# A minibinder for the ribonuclease P protein component from Bacillota

Target sequence: MTFIKGLRLNKEFAEVYNKGGSVVNRFLVLYYLPKDQEYTRVGFSVGKKFGNAVKRNRMKRILREICRLHMKQINKGFNCIIIARPRGAGENYQTIEKSFLKLADKARLLRKEMLDCEIPSDSGDPVLS

Starting binder: DDRLREAIRAFRAAQQDIRAKFREFERREGDRPDDPERDREFERAFERFIDALIDVVDALFDLL

Backbone model:
Amino acid sequence: MTFIKGLRLNKEFAEVYNKGGSVVNRFLVLYYLPKDQEYTRVGFSVGKKFGNAVKRNRMKRILREICRLHMKQINKGFNCIIIARPRGAGENYQTIEKSFLKLADKARLLRKEMLDCEIPSDSGDPVLS
Amino acid sequence: DDRLREAIRAFRAAQQDIRAKFREFERREGDRPDDPERDREFERAFERFIDALIDVVDALFDLL
């Protein structure tokens, strides 16, 4: 339950933006940077165009909860930043959760189960990208 | 699309500013705990970068 930590320093945010890769979908942008560490750090950003402070804080809370609930499925060894697009301001938790999981999968941040006995090698190691 | 081109220019400028801030962090020796203005400068640059990024992404999705 301690695999996920928050980004702490402006330097860490800057490094992810400068060196990391990114993926985007309808509601979210995800920046990710591999790190040689035994945990993953996650930061959240919701810009002014998203809405007022109440709406922005609600979205940050939703994203925090999604990461907390899925922490065992998120690979360790990354620094990540999750950005909420204004397009998601009216969306419910389940919609944002689905959006996050699709993005995390694109970035290869999701833990894969070992399927040694069930999947032929031509289906491959279960990489969901 | 003029909106997309303007958004890309703004994004590239904000991106360069963030990269400059990152290079400053790398050059400065780490023990300057009383430099809160550097933190505020980065936070302002980061806000501009996020706003510009969102504008680019919005413009791109409007074309799809």

All structures and binding effects described here are computed predictions, and none is an experimental measurement.

## The binder's second helix

The first variant, E26N/F42K/F46Y/D58N, scores below the starting sequence. The model cannot place it reliably on the target. Originally, binder F42 rests against target N10 and A14, F46 against F13, Y17 and S45, and D58 pairs with target R85, while E26 only grazes K19. Disturbing both aromatics and a salt bridge may be too much, but their effects cannot be separated.

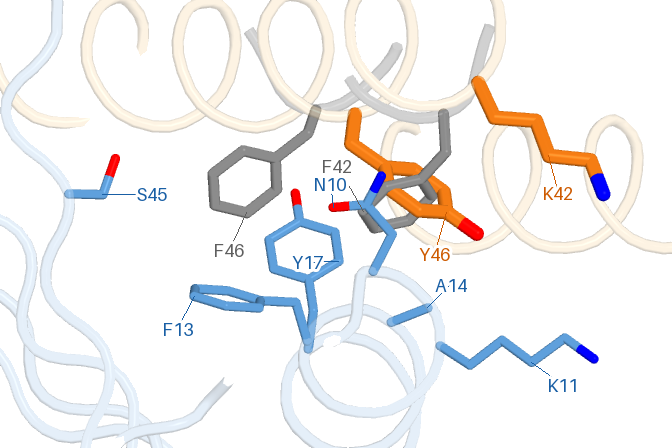
Binder F46Y and F42K near target N10, F13, A14, Y17 and S45, with old side chains gray, new ones orange and target residues blue. Here and below, any dashes link polar atoms that lie close in one sampled model; a bond that most other predictions lack is treated as absent in the text.

With F46L/V57D, predicted affinity decreases, and the binding mode is uncertain. Leucine shrinks the side chain facing target F13 and Y17, while aspartate replaces a valine lying against target R85. A nearby arginine evidently does not guarantee a welcome for an acid, although either substitution could be responsible.

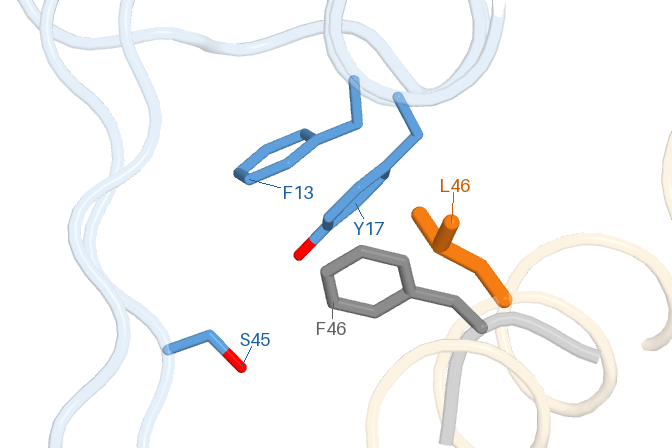
Binder F46L with target F13, Y17 and S45.

V57F alone also scores below the parent sequence. No dependable complex emerges, so I can only infer that a ring is too bulky for the space valine occupies beside target R85.

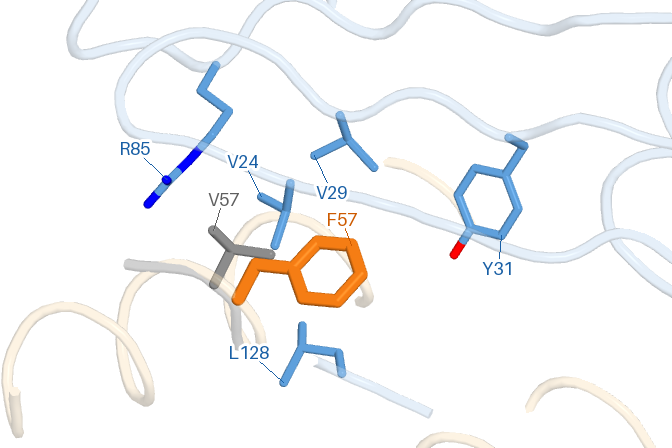
Binder V57F among target V24, V29, Y31 and R85.

Predicted affinity decreases for F11M/I50F/D51S/D58A, again without a trustworthy placement. In the parent, binder F11 and D51 are marginal, whereas I50 fits against target Y17 and I83, and D58 pairs with R85. Crowding at 50 and loss of the acid at 58 are both plausible causes.

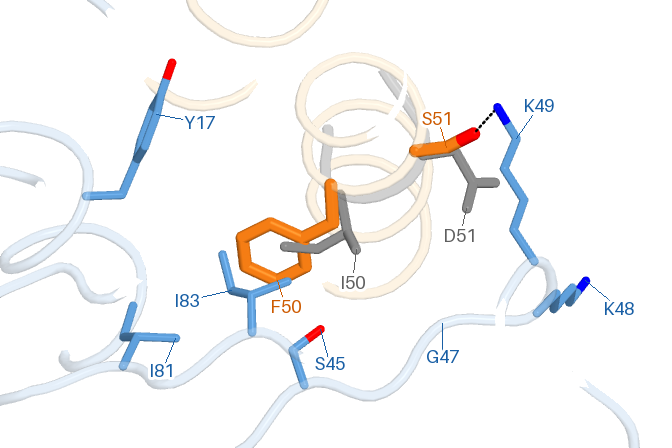
Binder I50F and D51S near target Y17, G47, K48 and I83.

## The first helix and the interface rim

F22L scores level with the parent. The phenylalanine on the binder's first helix spreads over target A14, E15, N18 and K19, while leucine meets K11 and A14. That broad aromatic contact appears replaceable.

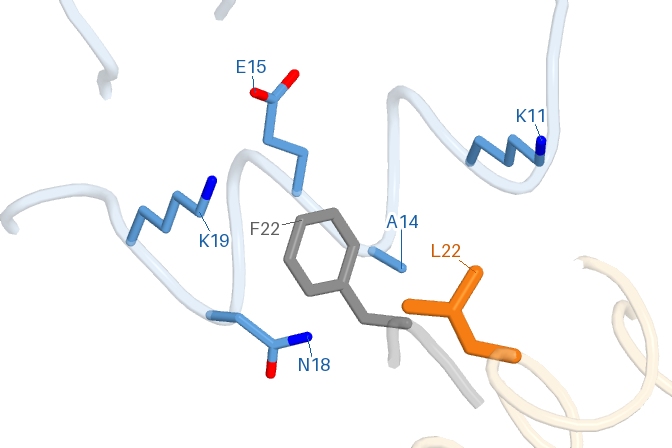
Binder F22L beside target K11, A14, E15, N18 and K19.

E26K leaves predicted affinity essentially unchanged. Binder E26 only brushes target K19, and lysine now puts a like charge nearby. Flexible, exposed side chains can probably accommodate the repulsion.

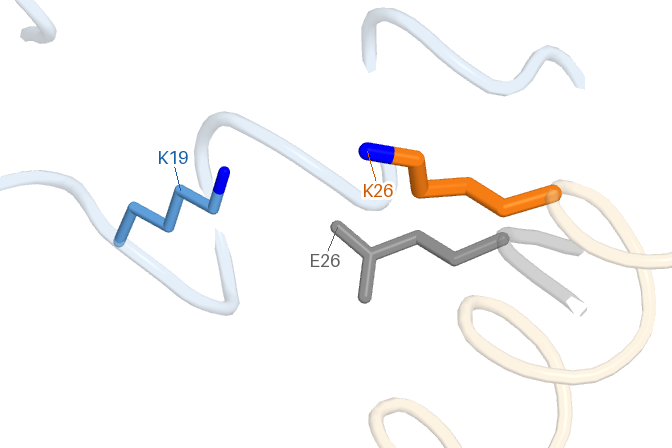
Binder E26K with target K19.

For I18V, predicted affinity again holds steady. Neither side chain keeps a consistent hold on the target. Contacts shift elsewhere, with binder I54 reaching target R85 and F22 leaving K19, but to no net effect.

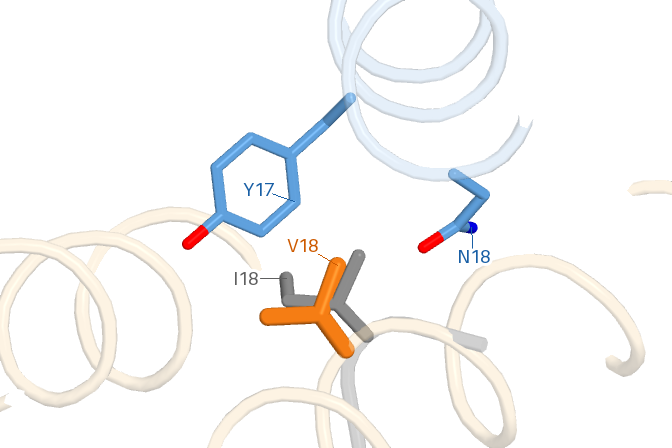
Binder I18V near target Y17 and N18.

F22M/D51Y/D55E/F61Q scores far below the parent, and its position on the target is unresolved. It alters binder F22, enlarges the peripheral D51, lengthens the acid paired with target K49, and removes the F61 ring from target V24, N25 and R85. Losing that hydrophobic cover could matter, but it is not tested alone.

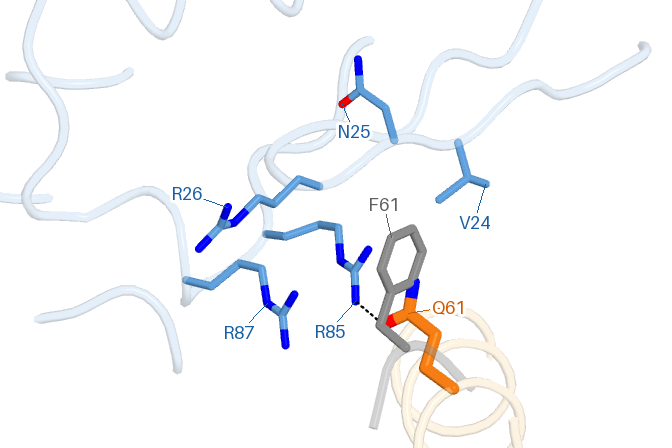
Binder F61Q with target V24, N25, R26, R85 and R87.

Predicted affinity decreases with V57W. As with phenylalanine, the model finds no convincing arrangement, which strengthens the inference that binder position 57, against target R85, lacks room for an aromatic.

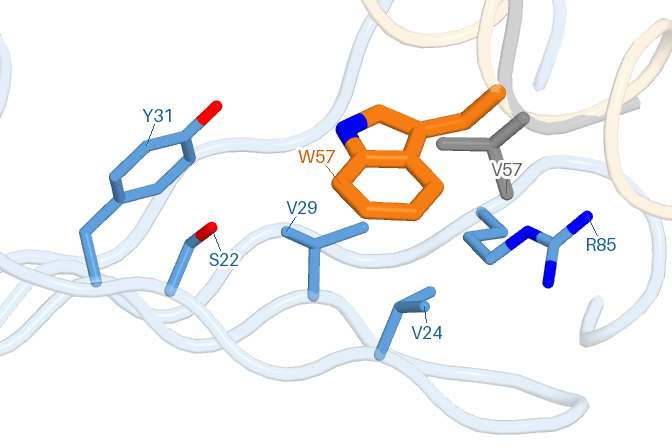
Binder V57W among target V24, V29, Y31 and R85.

D55S scores about the same as the parent. The salt bridge to target K49 dwindles to a glancing contact, and binder F22 and F25 lose some of their contact with the target helix. This ion pair seems dispensable, perhaps because water competes well for both charges.

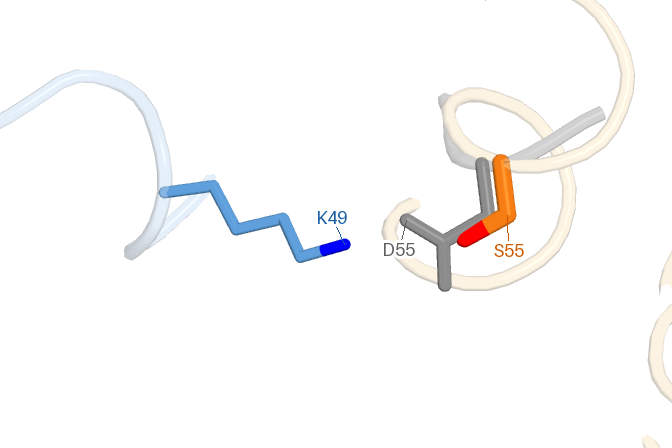
Binder D55S with target K49.

D39F/V57I scores below the parent and yields no reliable complex. Binder D39 hydrogen-bonds to target N10, with the backbone also involved, and a phenyl ring cannot replace a carboxylate as an acceptor. Isoleucine adds just one carbon beside target R85, so D39F is the likelier culprit, though that is unproven. The starting sequence remains the parent.

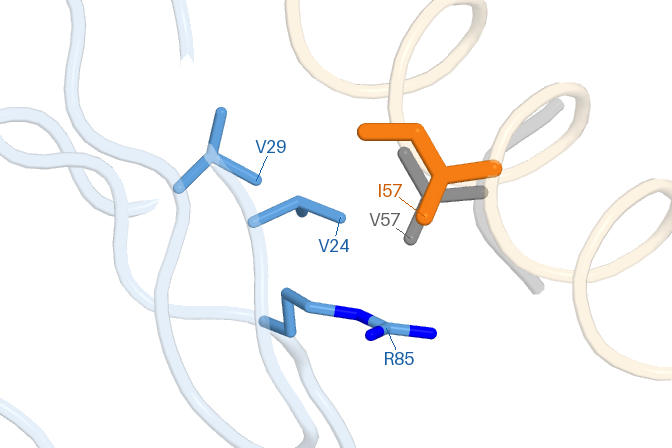
Binder V57I near target V24, V29 and R85.

## Around target A14 and Y17

With I18M/A45V, predicted affinity increases, and this variant becomes the parent. Binder M18 reaches target A14 and Y17, which isoleucine does not steadily contact, and I54 settles against target R85. Position 45 stays clear of the target. Methionine's longer, flexible chain is an appealing explanation, but V45 could contribute through the binder's own fold.

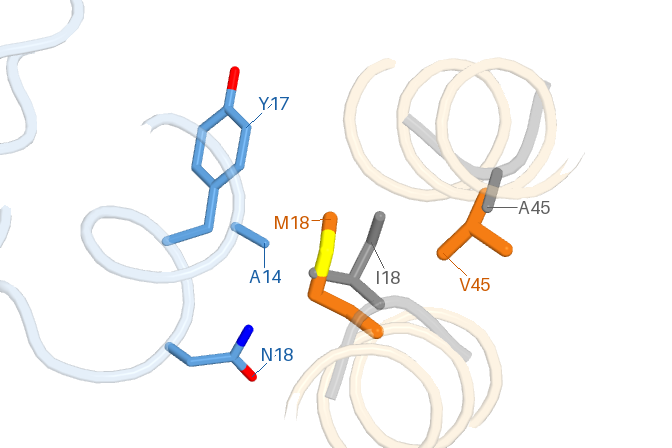
Binder I18M and A45V with target A14, Y17 and N18.

F25Y/F42L scores on a par with the new parent. Binder residue 25 trades its contact with target K11 for a faint one with N10, while L42 retains the N10 contact of F42. Binder F22 picks up K11 but leaves E15, and M18 leaves A14. This patch seems to tolerate some reshuffling, and neither substitution is kept.

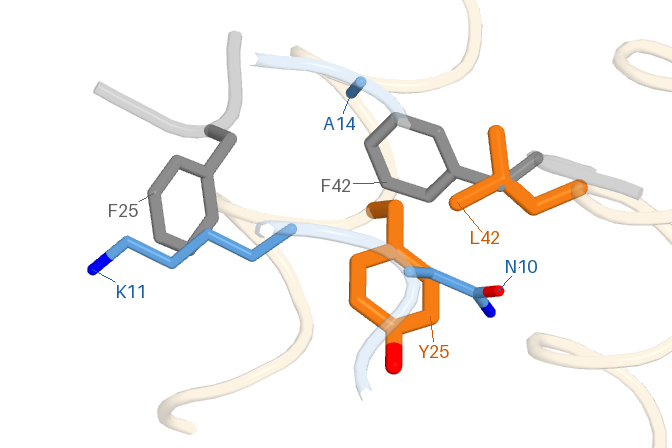
Binder F42L and F25Y beside target N10, K11 and A14.

Predicted affinity decreases sharply for F11V/F22Q/E26W/E43S, whose binding mode cannot be trusted. Binder F11 and E43 have little or no target contact, but F22 covers the target helix around A14, and in this parent E26 forms a salt bridge to target K19. Tryptophan might crowd that edge, or shrinking F11 might loosen the binder itself. The contacts cannot decide.

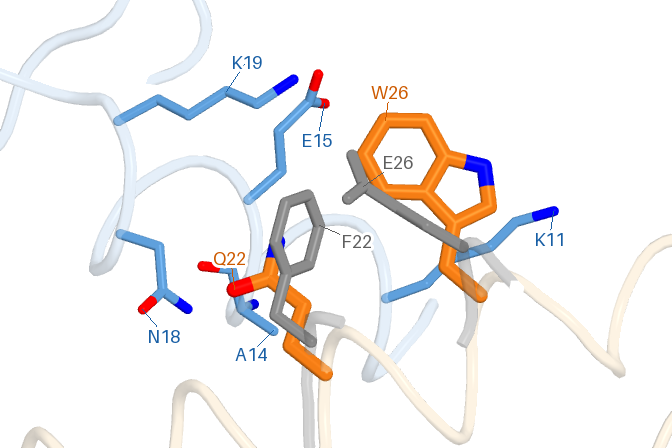
Binder F22Q and E26W, laid onto the parent's pose, with target K11, A14, E15, N18 and K19.

F46E scores far above the parent and is carried forward. The phenylalanine lies among target N10, F13, A14 and Y17. Glutamate still leans on Y17 and also hydrogen-bonds to it. Meanwhile binder F42 gains target F13, F25 gains A14, and M18 makes a backbone hydrogen bond with N18. I infer that this site rewards a polar group able to satisfy the tyrosine, and that removing the ring lets neighbours settle. Shrinkage alone may not suffice, although the earlier F46L result is confounded by V57D.

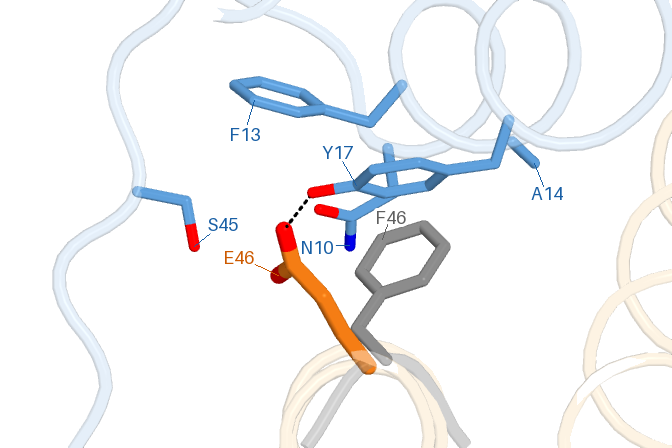
Binder F46E among target N10, F13, A14, Y17 and S45.

## Along the target's lysines and arginines

D31G/E47K/L53Q/F61I scores below this parent. Binder E47 has a salt bridge to target K48, which lysine merely skims. Binder F61 covers target V24, N25, R26 and R85, whereas isoleucine hardly reaches R85 and R87. In the binder's loop, G31 gives up a faint contact with target L9. New hydrogen bonds, from binder Q53 to target Y31 and from E46 to S45, apparently cannot offset the losses.

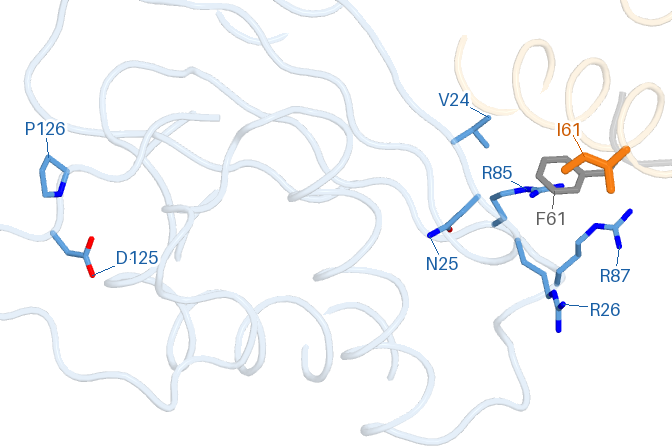
Binder F61I near target V24, N25, R26, R85 and R87.

Predicted affinity increases with F22G/D51T/I54D/V57I, and all four are retained. Binder D54 turns a nonpolar contact with target R85 into a salt bridge while staying against P86, and I57 reaches V24 as well as R85. Binder G22 and T51 keep only traces of their predecessors' contacts with the target helix and K49, respectively.

Elsewhere, binder E26 pairs with target K19, E46 bonds to S45 and E47 meets G47, while I50 leaves Y17 and F61 leaves V24 and R85. Better charge matching and a snugger fit at 57 plausibly drive the gain, but no substitution is isolated.

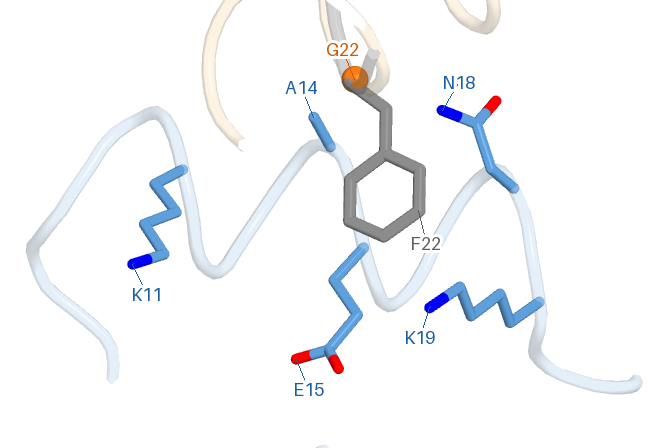
Binder F22G beside target K11, A14, E15, N18 and K19.

G22N/E26D/F42L/E47S scores far below the parent and is not kept. Binder N22 gains a firmer contact with target A14, and D26 switches its salt bridge from K19 to K11. However, L42 loses target F13 and A14, binder F25 loses N10 and A14, and S47 abandons G47 and K48, including a hydrogen bond to the K48 backbone. F42L is tolerated earlier alongside F25Y, so either the loss of E47 or a greater reliance on F42 once F46 is gone could contribute.

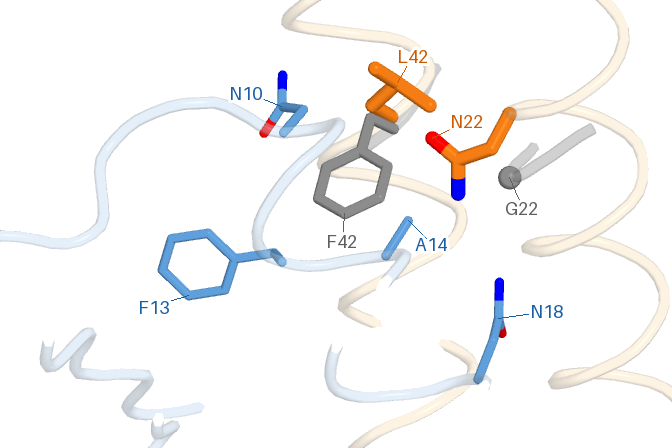
Binder F42L and G22N with target N10, F13, A14 and N18.

## The whole interface

The best design carries I18M/F22G/A45V/F46E/D51T/I54D/V57I. It scores far above the start, with a confidently modelled interface.

Final binder: DDRLREAIRAFRAAQQDMRAKGREFERREGDRPDDPERDREFERVEERFITALDDVIDALFDLL

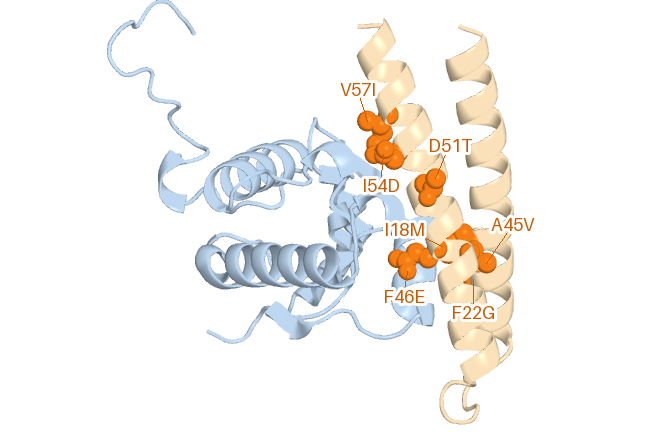
The final complex, with the target pale blue, the binder pale orange and side chains that differ from the start shown as orange spheres.

## What this target wants

The predictions favor a mixed polar and hydrophobic surface around target Y17. The clearest evidence is for glutamate at binder position 46, hydrogen-bonding to Y17 and S45. Around it, binder M18, F25 and F42 cover the target helix, and F49, I50 and L53 meet Y17, I83, V29 and Y31. Binder D39 bonds to target N10, and R19 to N18.

They also favor well-placed acids: binder D54 and D58 at target R85, with D58 also reaching R87, and E47 at K48. Position 57 suits a branched aliphatic side chain, valine or isoleucine. Phenylalanine is the safer choice at 61, though that evidence comes only from combined substitutions. Binder F22 and the salt bridge at 55 appear dispensable, and the starting design tolerates a charge reversal at 26.

The predictions argue most directly against aromatics at 57. More tentatively, they disfavor aspartate there, a ring at 50, and removal of the acids at 39, 47 or 58.